Side-chain swaps in a minibinder against serine acetyltransferase

An arginine that pairs with two binder glutamates at once is the most distinctive residue of this site on serine acetyltransferase from Rhodobacterales. It belongs to a helical stretch where basic side chains border a hydrophobic strip. Every structure and binding effect described here is computed rather than measured.

Target: MFLLHGQDRHLIAALHRFQNTAGHRGLRARIAGARGKLAHAFWTILSGSDIAREAKIARSVRFPHLNGVVIHREAVVEEDCLIMQQVTLGQTAKAGAPRVCRGAYIGAGAKVLGPVTIGHGARIGANAVVLTDVPEGATAVGVPARIVERDRADPERGGRSNTATAPDSSSS

Starting binder, 67 residues: PSEKKEELAEQAVEMVERFFERLAEQFRQSNADSGDDGGSSRFRRLVLAVAFALFRFLDFLEEYFDD

The binder's first helix presents Glu14 and Glu17 to that arginine, target Arg30, while its second helix lies along target Arg35, Leu38 and Phe42. Each mutant is made from and compared with the baseline, the best design so far. Swaps are always in the binder.

The first mutant combines E10R and V47T. Binder Glu10 rests on target Leu27 and hydrogen-bonds to its backbone, while Val47 grazes target Ile45. It scores far below the baseline, with no reliable pose. An arginine near target Arg30 may be repelled, though the two swaps cannot be separated.

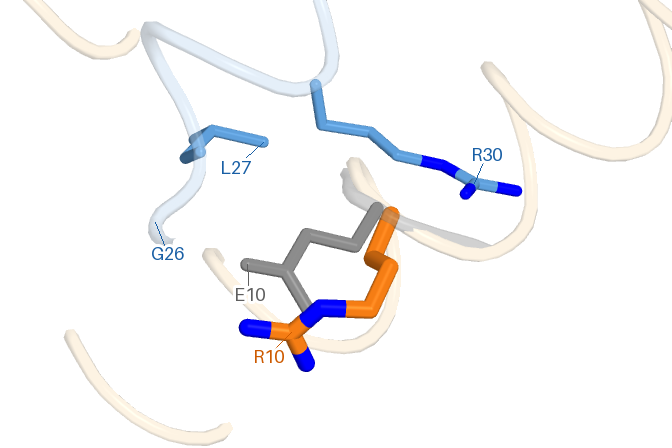
E10R near target Gly26, Leu27 and Arg30, with the old side chain gray, the new one orange and target residues blue. Each close-up shows one of several predicted models, with close polar atoms joined by dashes; the discussion ignores those that don't recur across predictions.

E14D shortens the glutamate that packs and pairs with target Arg30, and R56Q changes a second-helix residue with no lasting target contact. The calculation disfavors the pair. Asp14 keeps the salt bridge but loses the packing, perhaps for lack of reach.

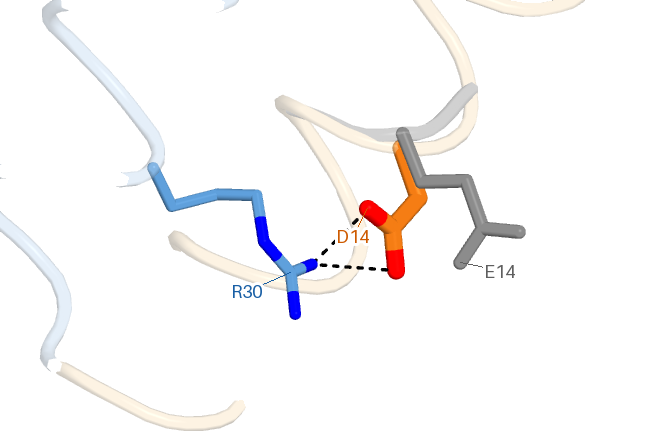
E14D beside target Arg30.

Next, E10M replaces the glutamate on target Leu27, and A51F enlarges a second-helix alanine that brushes target Leu38 and Phe42. This mutant is predicted to bind more weakly. Phe51 reaches target Leu38, Ala41, Phe42 and Ile45, but binder Phe20 loses Ala41, which suggests crowding. Met10 lies against target Leu27 and Arg30 without the backbone hydrogen bond.

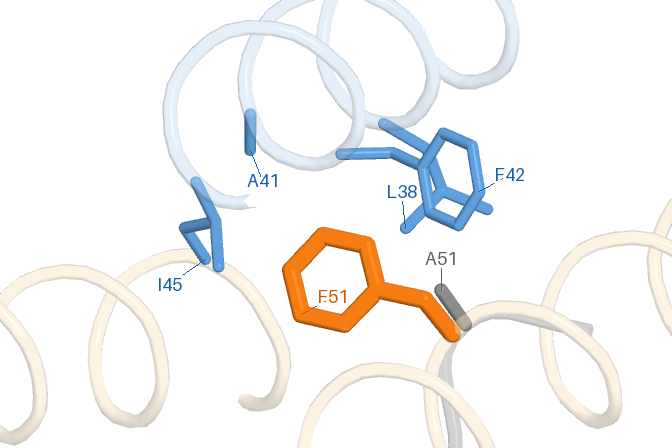
A51F among target Leu38, Ala41, Phe42 and Ile45.

E21D and R28F alter marginal first-helix contacts, Glu21 with target Lys37 and binder Arg28 with target Ala41, Thr44 and Ile45. Together they are expected to hurt badly. The binder can no longer be placed with confidence, which such light contacts do not explain.

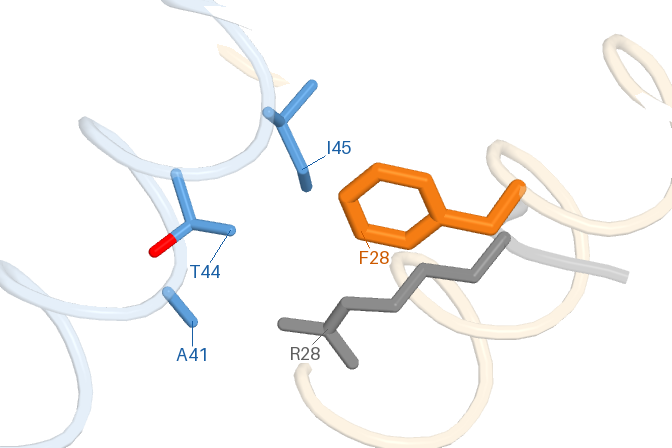
R28F near target Ala41, Thr44 and Ile45.

On the second helix, L48V trims the leucine against target Phe42, and F65M replaces the ring against target Leu27. The mutant scores below the baseline. Both new residues keep those partners, but they may fill the space less well.

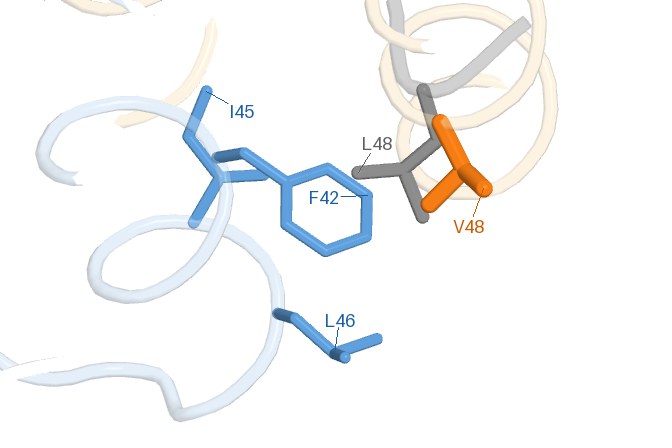
L48V facing target Phe42, Ile45 and Leu46.

E10Y puts a ring at the contact with target Leu27, while L61M changes a leucine that skims target Ile31. The combination is predicted to destabilize the complex. Tyr10 hydrogen-bonds to the target backbone at Gly26 and Leu27 and leans on Arg30, but binder Glu14 loses its hold on that arginine, possibly offsetting the gain.

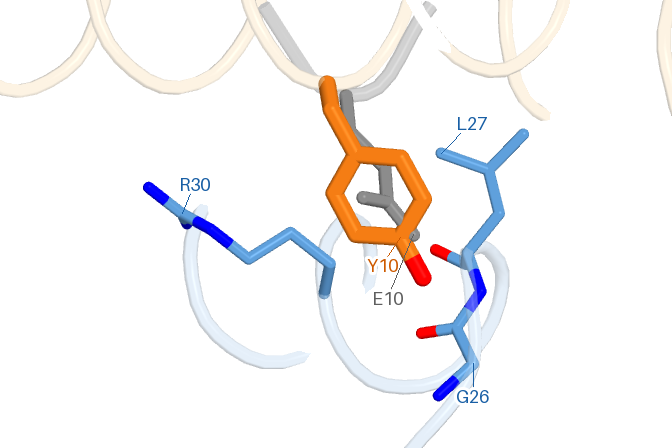
E10Y beside target Gly26, Leu27 and Arg30.

V13A shrinks the valine against target Arg30, and L48I moves the branch point of the side chain on target Phe42. The calculation strongly disfavors this mutant and finds no dependable pose. Disturbing the packing at both ends of the site may be too much.

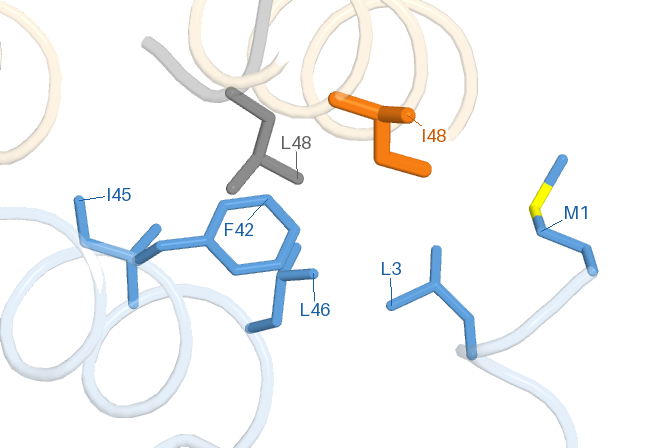
L48I with target Phe42, Ile45 and Leu46.

E14Y removes a salt-bridge partner of target Arg30, and L48M again changes the leucine on target Phe42. Predicted binding is weaker. Met48 still meets Phe42, but Tyr14 hardly reaches Arg30, so the lost charge pair is a plausible cost.

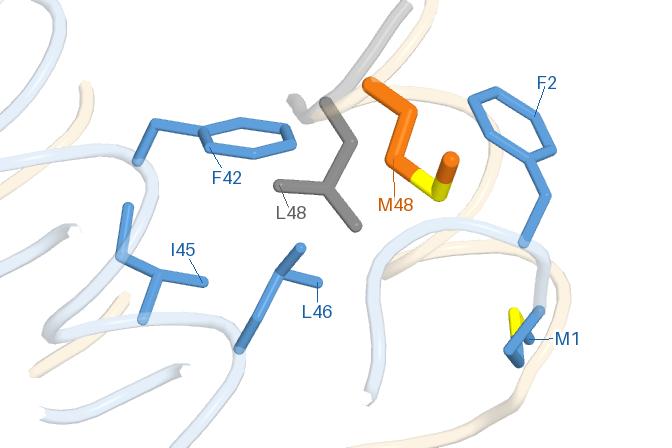
L48M near target Phe42, Ile45 and Leu46.

Binder Glu17 bridges target Arg30 and Lys37 and hydrogen-bonds to the backbone of Ala34. E17A cuts it back, alongside L48V at target Phe42. The swaps are expected to hurt. Ala17 loses both bridges, a likely penalty, although Val48, still on Phe42, may contribute.

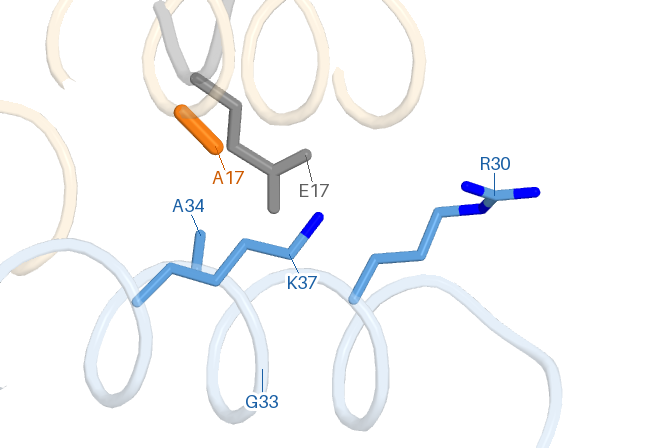
E17A opposite target Arg30, Ala34 and Lys37.

A24V enlarges a first-helix alanine just touching target Ile45, and D66S removes the aspartate paired with target Arg28. The mutant scores about level with the baseline, which stays in place. Val24 now packs against Ile45 while Ser66 gives up the salt bridge; the effects may cancel, or both may be small.

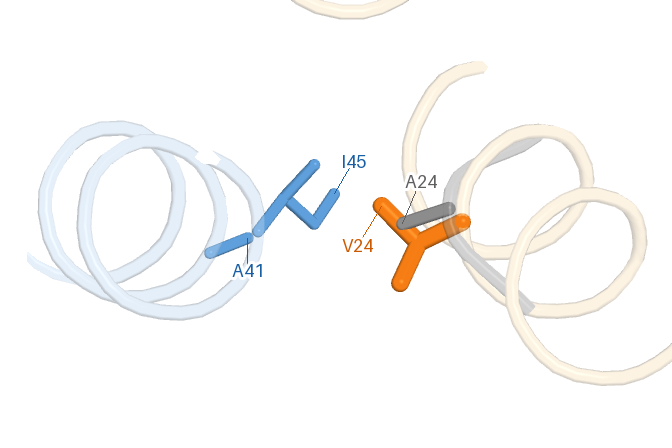
A24V beside target Ala41 and Ile45.

R44Y replaces the arginine lying on target Leu46, and L61E puts a charge where leucine grazes target Ile31. A large destabilization is predicted, and no trustworthy pose emerges. A carboxylate in hydrophobic surroundings could be responsible, as could a poorly fitting ring.

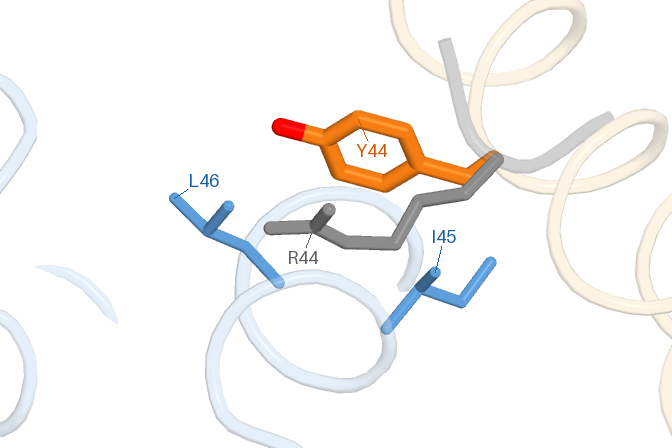
R44Y near target Ile45 and Leu46.

E10G and E14H take away the glutamates on target Leu27 and Arg30, respectively. The result scores below the baseline. Both replacements make only glancing contact, and glycine may also loosen the first helix.

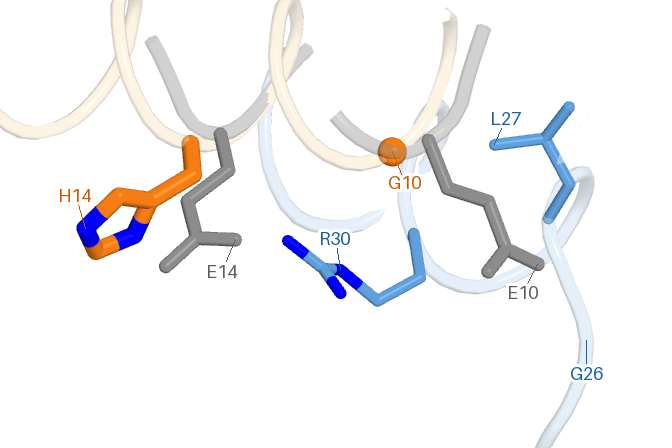
E10G and E14H with target Gly26, Leu27 and Arg30.

F52M and F55I replace two second-helix rings: Phe52 has no persistent target contact, and Phe55 sits on target Leu38 and Ala39. This mutant is predicted to bind more tightly and becomes the baseline. Met52 reaches target Phe42, and Ile55 adds target Arg35 to the old contacts. Binder Arg44 gains a backbone hydrogen bond to target Ile45. A closer second-helix fit apparently outweighs the loosening of binder Glu10 and Glu14, though neither swap can be credited alone.

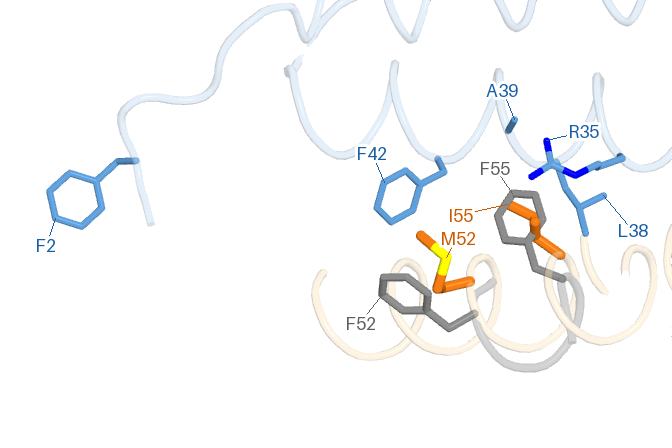
F55I and F52M along target Arg35, Leu38, Ala39 and Phe42.

In this baseline, Glu14 only brushes target Arg30, while Leu48 nestles among target Phe42, Ile45 and Leu46. Swapping them by E14L and L48H is expected to hurt greatly. No convincing pose remains, and a polar histidine probably suits that hydrophobic patch poorly.

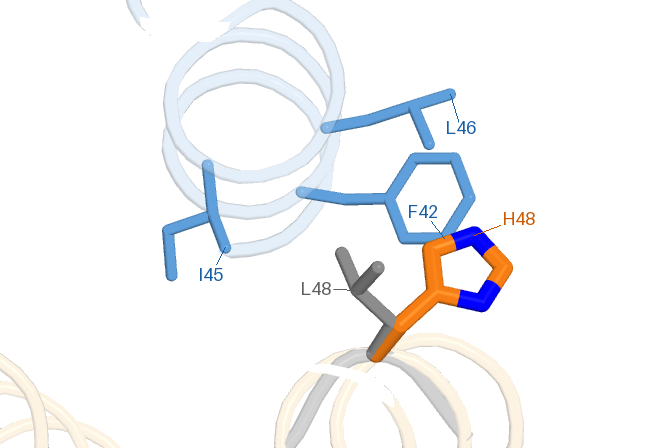
L48H, laid onto the earlier design's pose, with target Phe42, Ile45 and Leu46.

F20L removes the ring on target Leu38 and Ala41, and M52L branches the side chain on target Phe42. The mutant scores far below the baseline, and its placement is uncertain. Leucine may lack the reach needed at either position.

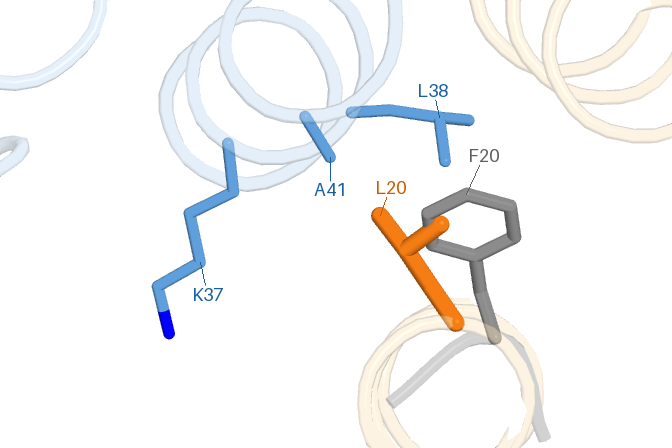
F20L near target Lys37, Leu38 and Ala41.

E10Y and A24V now return together, with Glu10 scarcely touching target Leu27 and Ala24 making no steady contact. The calculation favors the pair, and both are carried forward. Tyr10 covers target Gly26, Leu27 and Arg30 and hydrogen-bonds to the Leu27 backbone, while Val24 skims target Ala41 and Ile45. Binder Glu14 regains its bridge to Arg30, and Glu21 forms one with target Lys37. In the earlier E10Y mutant the Glu14 bridge was lost, so the tyrosine's value may depend on the surrounding sequence.

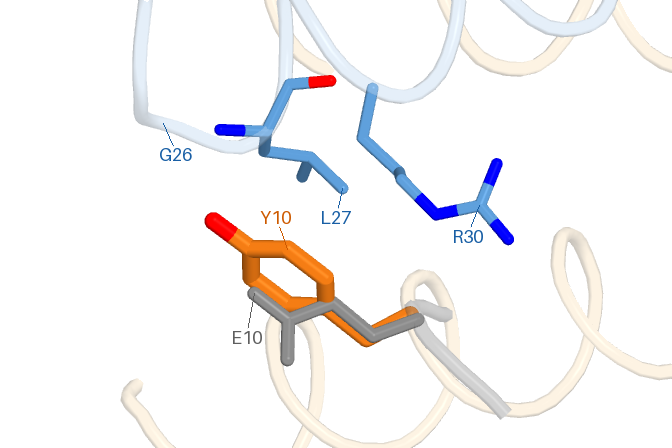
E10Y against target Gly26, Leu27 and Arg30.

V13T introduces a hydroxyl where valine meets target Arg30, and V50E charges a second-helix position with no regular target contact. Binding is predicted to weaken. Thr13 keeps the packing, but binder Glu14 loses its salt bridge, which may account for part of the drop.

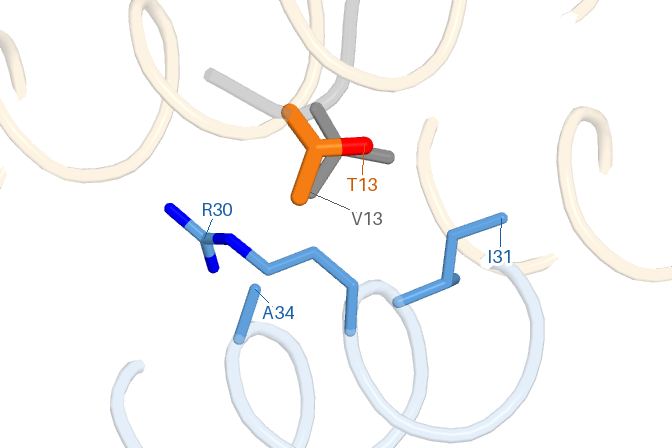
V13T beside target Arg30, Ile31 and Ala34.

V13A and E14A shorten two partners of target Arg30, one packing and one charged. The pair is disfavored by the calculation. Ala13 touches target Ile31 instead, the salt bridge disappears, and binder Tyr10 loses its hydrogen bond to target Leu27, suggesting that these contacts support one another.

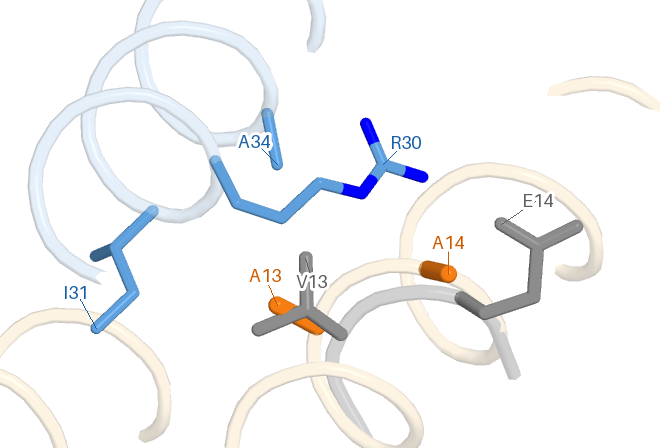
V13A and E14A near target Arg30, Ile31 and Ala34.

The best design carries E10Y, A24V, F52M and F55I. It scores far above the start, and its interface is confidently predicted.

Final binder: PSEKKEELAYQAVEMVERFFERLVEQFRQSNADSGDDGGSSRFRRLVLAVAMALIRFLDFLEEYFDD

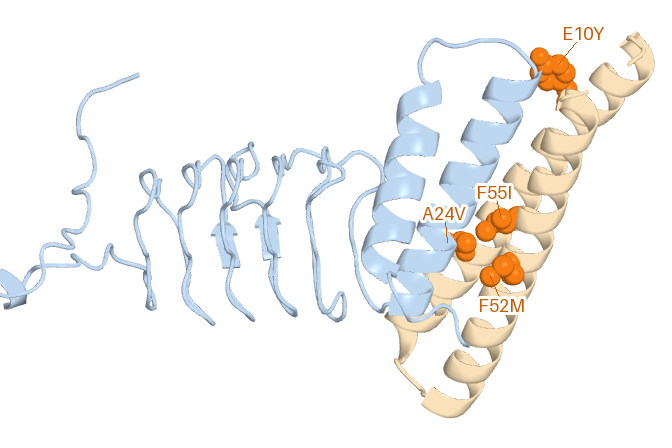
The final complex, with the target pale blue, the binder pale orange and side chains that differ from the start as orange spheres.

The predictions favor a binder that covers the hydrophobic strip and lines its basic edges with acids. Binder Phe20, Leu54 and Ile55 surround target Leu38, while Leu48, Ala51 and Met52 meet target Phe42. Binder Glu14, Glu17 and Glu21 pair with target Arg30 and Lys37, and Asp59 and Asp66 with target Arg35 and Arg28, though the last bridge looks dispensable. Near target Leu27 and Arg30, the favored arrangement is Val13 beside Tyr10 with the Glu14 bridge intact.

Because all swaps came in pairs, the cautions are inferences. The predictions argue against shortening or neutralizing the glutamates at binder positions 14 and 17, replacing Leu48, shrinking Val13 or Phe20, adding a ring at 51, and placing a positive charge at 10 or a negative one at 61.